The site to be bound on this carrier domain-containing protein poses a problem of fit. Its helices and loops present mostly aliphatic and aromatic side chains, with only a few polar groups among them. Burying nonpolar surface is generally favorable, but it offers little of the directionality that tells a partner how to sit.

The target sequence: MTALDMIREDLRTLLHDKGAQTGEINADTPLLNGPYDIDSLDLATLVVTLEEKTGLTPFANGFVLFHTAGELAALFGG

The starting binder, a nanobody: DVQLQESGGGLVQAGGSLRLSCAASGSISRLFFIGWWRQAPGKEREFVARIDFLRYTDLADSVKGRFTISIDSAENTLALQMNRLKPEDTAVYYCFAWRGRDYWGQGTQVTVSS

Here is the predicted structure of the unmutated complex.
């Protein structure tokens, strides 16, 4: 399972649980200010989950810029 | 475990300024949210300001234009600059952080006299 697959699955679950619209999530899908109701708390929760699943901590030394699901996946090894 | 310690509270006249600091036992840059809440006597704790890990800041409407939140990475501290203080700003101010779970400081008293 790729990091993008984990992101796609976790985001769909998150959106479903908050009663928001879900749909296709691809590498170029913007996360904030994009087509889905995702705020910074949602992203922080996702990152904590990804850290637990992968054992990687790409934000350990501070903020790293990302906009899309694919960019986030790349931080966790793609 | 992250431990948070506030400082800089005190007594100040209305219209004056105060700068609060929050020291963290671990690196602040690893926290996903860090900010300030306050609680006045007889009231519920209310949100004041926050910085998230994406560099966005949010401030309560009642303090916008008067308060500024910032992180000093070199000193590993969070700051709250409070300008044009009003008696209504009187409260215990709590440093708050989140990285999957909540972390709270002990609080520092701010008293604004008219």
């Amino acid at each position: 399972m790729t990091a993008l697959d984990m992101i796609r699955e976790d985001l769909r679950t998150l959106l479903h649980d908050k009663g928001a619209q879900t749909g296709e999530i691809n590498a170029d899908t913007p996360l904030l200010n994009g087509p889905y109701d995702i705020d910074s708390l949602d992203l922080a929760t996702l990152v904590v989950t990804l850290e637990e699943k992968t054992g990687l901590t790409p934000f350990a030394n501070g903020f790293v810029l990302f906009h899309t699901a694919g960019e986030l996946a790349a931080l966790f090894g793609g | 475990d992250v431990q948070l310690q506030e400082s800089g509270g005190g007594l100040v006249q209305a219209g004056g300024s105060l700068r609060l600091s929050c020291a963290a036992s671990g690196s602040i840059s690893r926290l996903f949210f860090i900010g300030w809440w306050r609680q006045a006597p007889g009231k519920e704790r209310e949100f004041v300001a926050r910085i998230d890990f994406l560099r966005y800041t949010d401030l309560a409407d009642s303090v916008k234009g008067r308060f500024t939140i910032s992180i000093d990475s070199a000193e590993n501290t969070l700051a709250l600059q409070m300008n044009r203080l009003k008696p209504e700003d009187t409260a215990v101010y709590y440093c708050f952080a989140w990285r999957g779970r909540d972390y709270w400081g002990q609080g520092t008293q701010v008293t604004v006299s008219s």

Every structure and every effect on binding here is computed, not measured. Residues are numbered sequentially along each chain, not by an antibody scheme. Each mutant is built on, and compared with, the best design so far, called the baseline.

## Mutant 1: G100S

Prediction places G100S below the baseline. The binder's G100, in CDR3, only grazes target V48, and with serine there the complex cannot be modelled reliably. So marginal a contact explains little, though the loop may need glycine's backbone freedom. G100 stays.

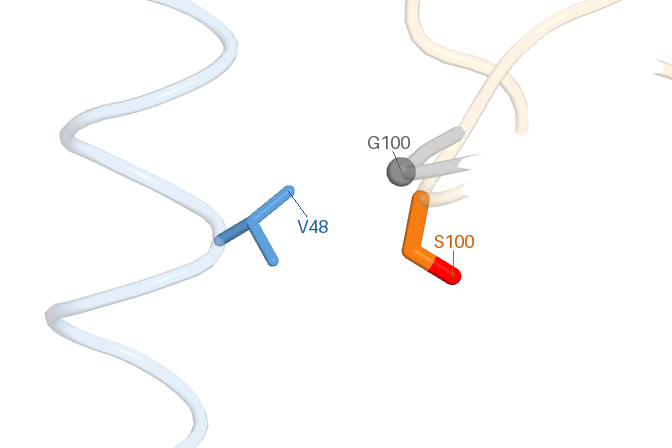
G100S beside target V48, with the old residue in gray, the new one in orange and the target in blue. Each close-up shows one of several predicted models, with close polar atoms joined by dashes; the description keeps to bonds found in a majority of the models.

## Mutant 2: L31I

In the L31I mutant, the binder's predicted hold on the target is weaker. L31, in CDR1, has no consistent contact with the target, yet its isomer leaves the binding mode uncertain. Branching closer to the backbone may disturb the loop, but the contacts offer no explanation. Leucine is retained.

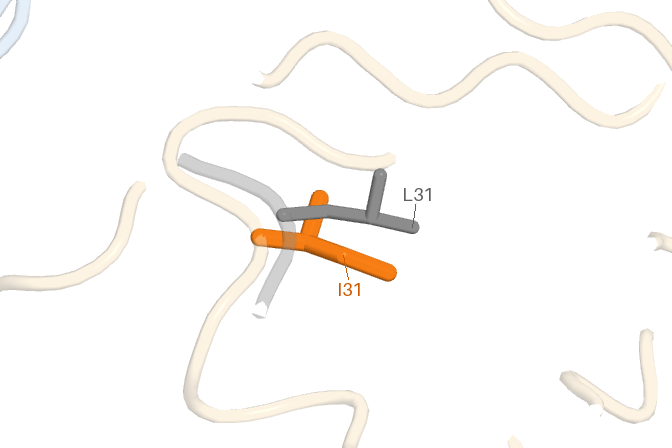
L31I, with no target residue near enough to be drawn.

## Mutant 3: R30F

R30F is predicted to be strongly affinity-enhancing. Both arginine and phenylalanine at this CDR1 position rest against A60 in a target loop, while elsewhere the binder's F53 loses its contact with target F66. With no new partner to account for the gain, a plausible inference is that a neutral ring covers alanine's methyl group better than a flexible, charged chain does. R30F enters the baseline.

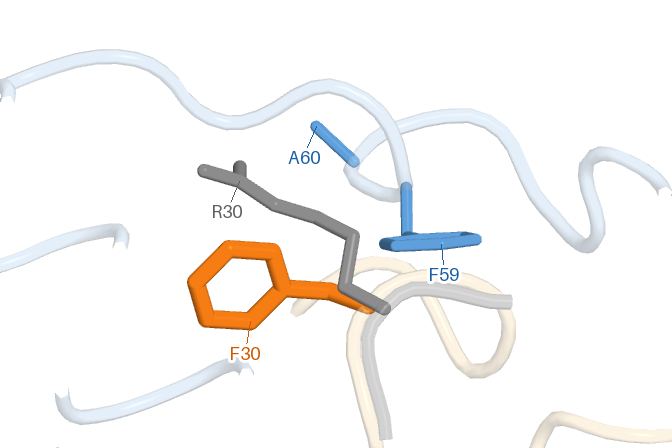
R30F beside target F59 and A60.

## Mutant 4: F32I

The computed ranking puts F32I far below the baseline. The binder's F32, in CDR1, lies across the target's helical A44, V47 and V48 and reaches loop residue F59. With isoleucine, no dependable arrangement emerges. It is also hydrophobic, but probably too short to span this patch, and it is dropped.

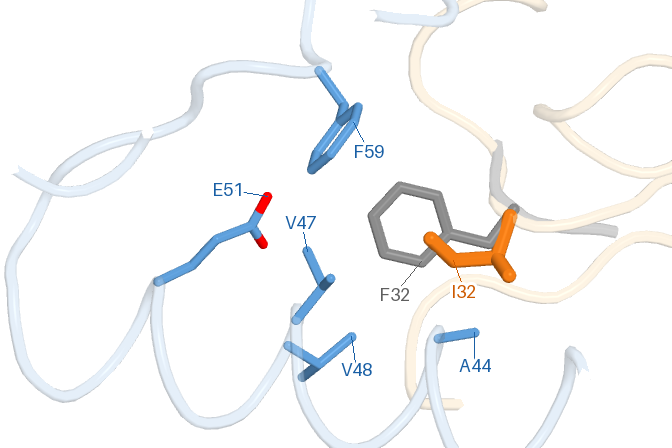
F32I laid onto the earlier design's pose, with target A44, V47, V48, E51 and F59.

## Mutant 5: D52S

With D52S, the binder's modelled grip is far weaker. D52, in CDR2, forms a hydrogen bond with target S40, whereas the mutant cannot be placed with confidence. Serine can also form hydrogen bonds, but it may lack the reach or charge to replace the carboxylate. Aspartate stays.

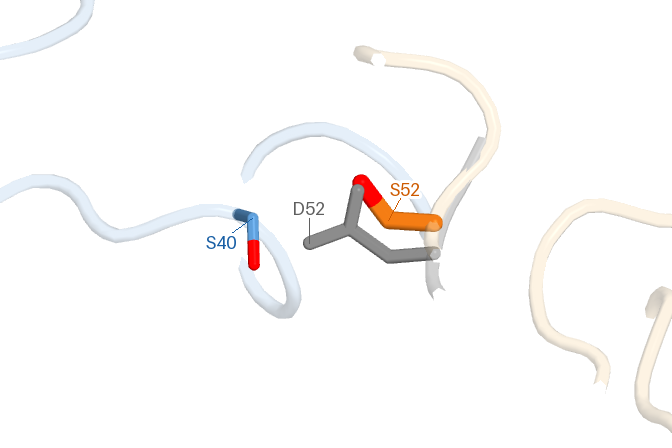
D52S beside target S40.

## Mutant 6: R55W

R55W is classed as affinity-reducing in the prediction. Arginine at this CDR2 position leans on target F63, and tryptophan does the same without finding another partner. The contacts do not explain the loss, but they show that offering a ring to an aromatic neighbor need not help. The baseline keeps R55.

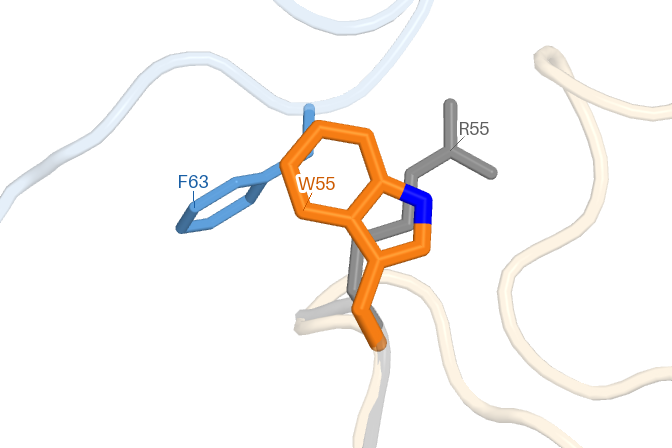
R55W beside target F63.

## Mutant 7: S29L+F30W

Modelled against the target, S29L+F30W ranks above the baseline. In CDR1, L29 only skims the target loop from F59 to G62, as serine does, and W30 takes over the contact with target A60. The binder's D52 also gains a packing contact with target S40. Larger nonpolar side chains may cover the loop better, but neither substitution is tested alone, so neither can claim the gain. Both are carried forward.

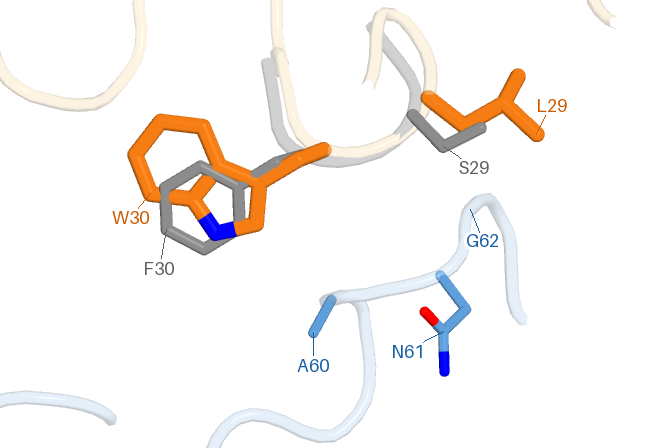
S29L+F30W beside target A60, N61 and G62.

## Mutant 8: L54F

In the L54F mutant, the predicted hold on the target is much stronger. Leucine at this CDR2 position sits among target L32, S40, F63 and F66. Phenylalanine keeps these partners and adds target L43, suggesting that the ring fills a largely hydrophobic hollow more completely.

Other binder residues adjust too: F53 now meets target F63 and W98 meets target T45, while Y56 lets go of target L32. L54F joins the baseline.

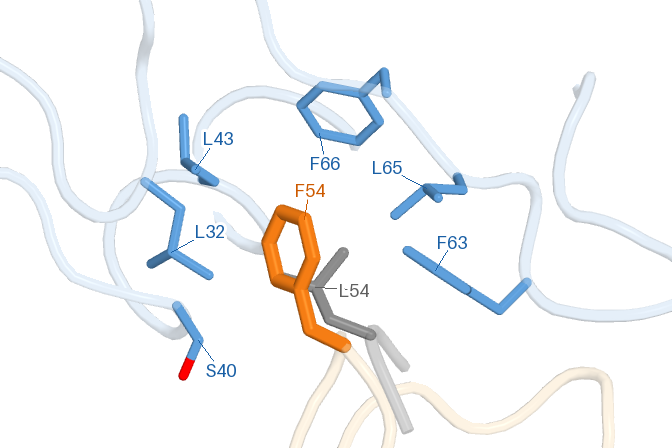
L54F among target L32, S40, L43, F63, L65 and F66.

## Mutant 9: W98Y+G100W

The prediction marks W98Y+G100W as sharply affinity-reducing. In the baseline's CDR3, W98 covers target L41, A44 and T45, and G100 just brushes target V48. The mutant has no well-defined bound position. The smaller ring may cover too little of the helix, or tryptophan may not fit in place of glycine, and the pair cannot separate these causes. Neither substitution is kept.

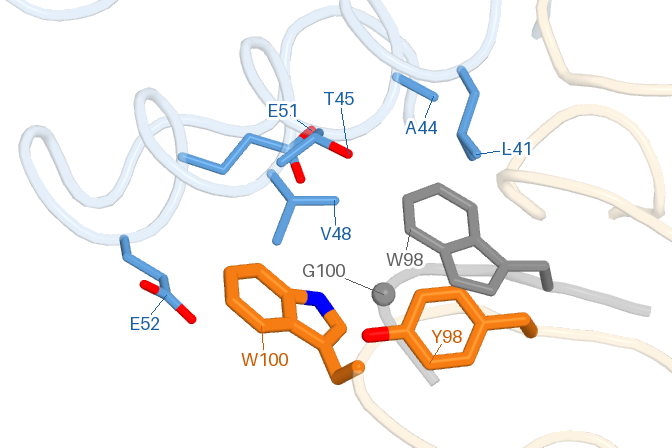
W98Y+G100W with target L41, A44, T45, V48, E51 and E52.

## Mutant 10: W30M+R99P

W30M+R99P falls far below the baseline in the computed ranking. It removes both the CDR1 ring that rests on target A60 and the CDR3 arginine that forms a salt bridge with target E51, and the resulting complex is too uncertain to interpret. Proline has no charge and also restricts the backbone, but either substitution could be responsible. Both are discarded.

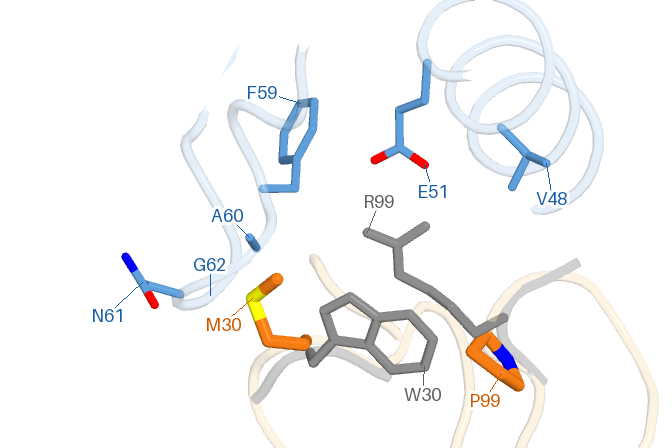
W30M+R99P laid onto the earlier design's pose, with target V48, E51 and F59 through G62.

## Mutant 11: F54Q

With F54Q, the binder is expected to hold the target less tightly. Glutamine at this CDR2 position still touches target L32 and F63, but loses S40, L43 and F66. A flexible chain ending in a polar amide seems a poor substitute for a ring in such oily surroundings. F54 remains.

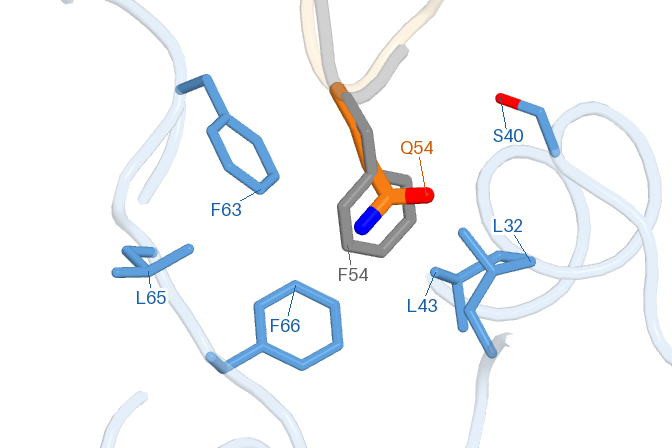
F54Q among target L32, S40, L43, F63, L65 and F66.

## Mutant 12: F53I+R55Y

F53I+R55Y is predicted to be strongly affinity-reducing. In CDR2, F53 bridges the target's helical L43, A44 and V47 and its loop residues F59, F63 and F66, while the binder's R55 by now hardly reaches target F63. The mutant finds no convincing fit. Losing so central a ring is the likelier cause, although the pair does not establish it. The baseline is unchanged.

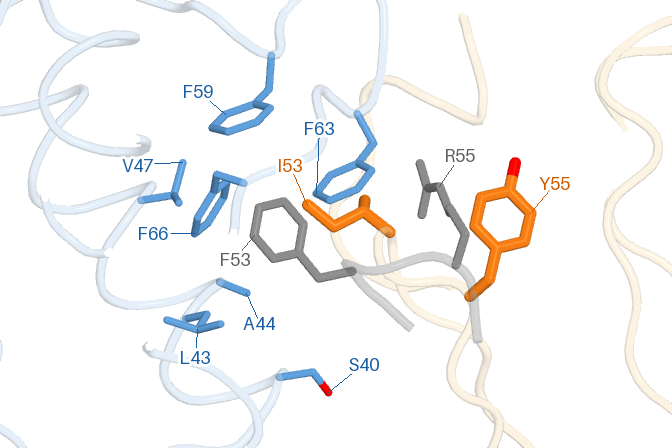
F53I+R55Y with target S40, L43, A44, V47, F59, F63 and F66.

## Mutant 13: R99Q

Prediction places R99Q far below the baseline. Glutamine is polar but neutral, so it cannot reproduce the salt bridge from CDR3 to target E51, and the binder's placement becomes unreliable. This time position 99 changes alone, supporting the inference that the charge pair helps orient an otherwise mostly nonpolar interface. R99 is retained.

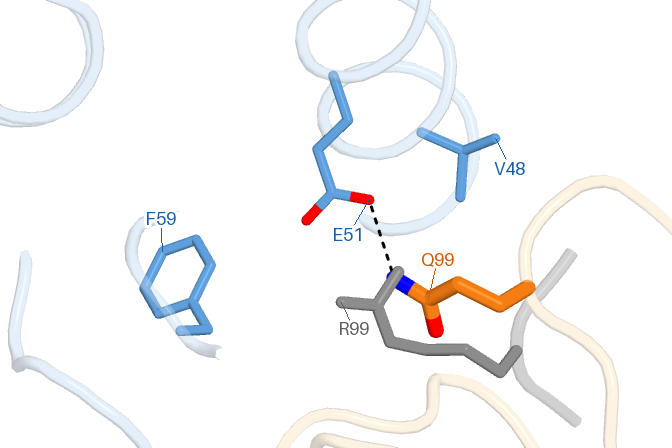
R99Q beside target V48, E51 and F59.

## Mutant 14: F53Y

In the F53Y mutant, the computed hold on the target is far weaker. Tyrosine adds only a hydroxyl to this CDR2 ring, yet no trustworthy complex results. The target residues around F53 (L43, A44, V47, F59, F63 and F66) all have nonpolar side chains, so the hydroxyl may lack room, or shed its water without finding a partner. Phenylalanine stays.

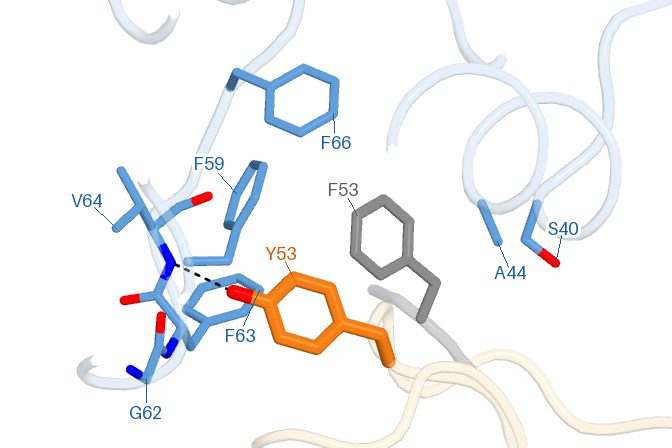
F53Y with target S40, A44, F59, G62, F63, V64 and F66.

## Mutant 15: F54M

The predicted verdict on F54M is that it reduces affinity. Like glutamine at this CDR2 position, methionine keeps target L32 and F63 but gives up S40, L43 and F66. Since methionine and leucine are both nonpolar and both trail phenylalanine, the ring's breadth and rigidity probably matter beyond hydrophobicity alone. The baseline keeps F54.

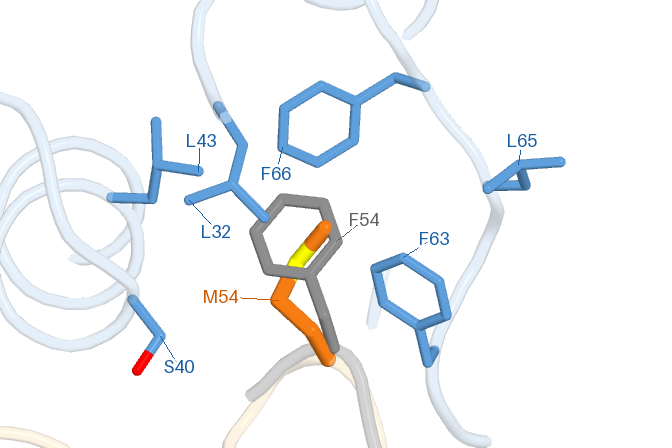
F54M among target L32, S40, L43, F63, L65 and F66.

## Mutant 16: F32I

Modelled on the current baseline, F32I again ranks far lower. The CDR1 ring it replaces still spans target A44, V47, V48 and F59, and isoleucine again leaves the binding mode unresolved. The substitutions gained since mutant 4 apparently cannot make up for losing that ring, so F32 stays.

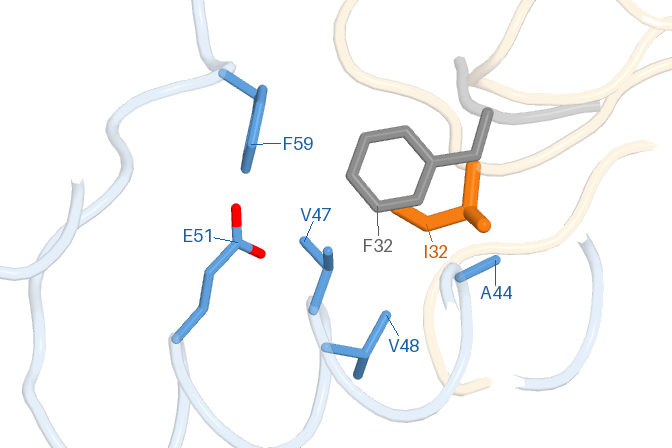
F32I with target A44, V47, V48, E51 and F59.

## What the target asks of a binder

The best design is mutant 8, which carries S29L+R30W+L54F relative to the start. Its predicted binding is far better than the starting nanobody's, and its interface is modelled with confidence.

Its sequence: DVQLQESGGGLVQAGGSLRLSCAASGSILWLFFIGWWRQAPGKEREFVARIDFFRYTDLADSVKGRFTISIDSAENTLALQMNRLKPEDTAVYYCFAWRGRDYWGQGTQVTVSS

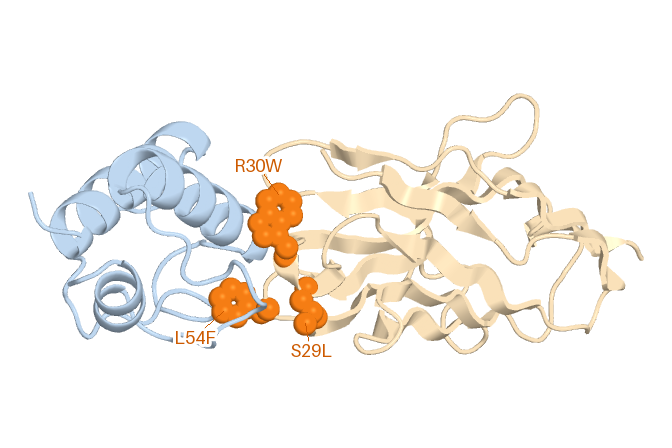
The whole final complex, with the target in pale blue, the binder in pale orange and the side chains that differ from the start as orange spheres.

The predictions favor an aromatic core of phenylalanines at binder positions 32, 53 and 54. F32 covers the target helix around V47, F53 bridges helix and loop, and F54 fills the space among target L32, L43, F63 and F66. They also favor a ring at binder position 30 against target A60, with the best result coming from tryptophan paired with L29. The binder's F33 and W98 add cover over target L41 and A44, though neither is varied alone.

Among the binder's polar residues, the predictions favor R99 for its salt bridge with target E51, and D52 beside target S40, a hydrogen bond early on and a packing contact in the final design.

They disfavor trading the core rings for aliphatic or polar chains, adding a hydroxyl at binder position 53, shortening D52 to serine or neutralizing R99. At the binder's periphery, L31I, R55W and G100S all fare worse too. The modelled preference is for well-fitted rings at particular positions, with the charge pair preserved beside them.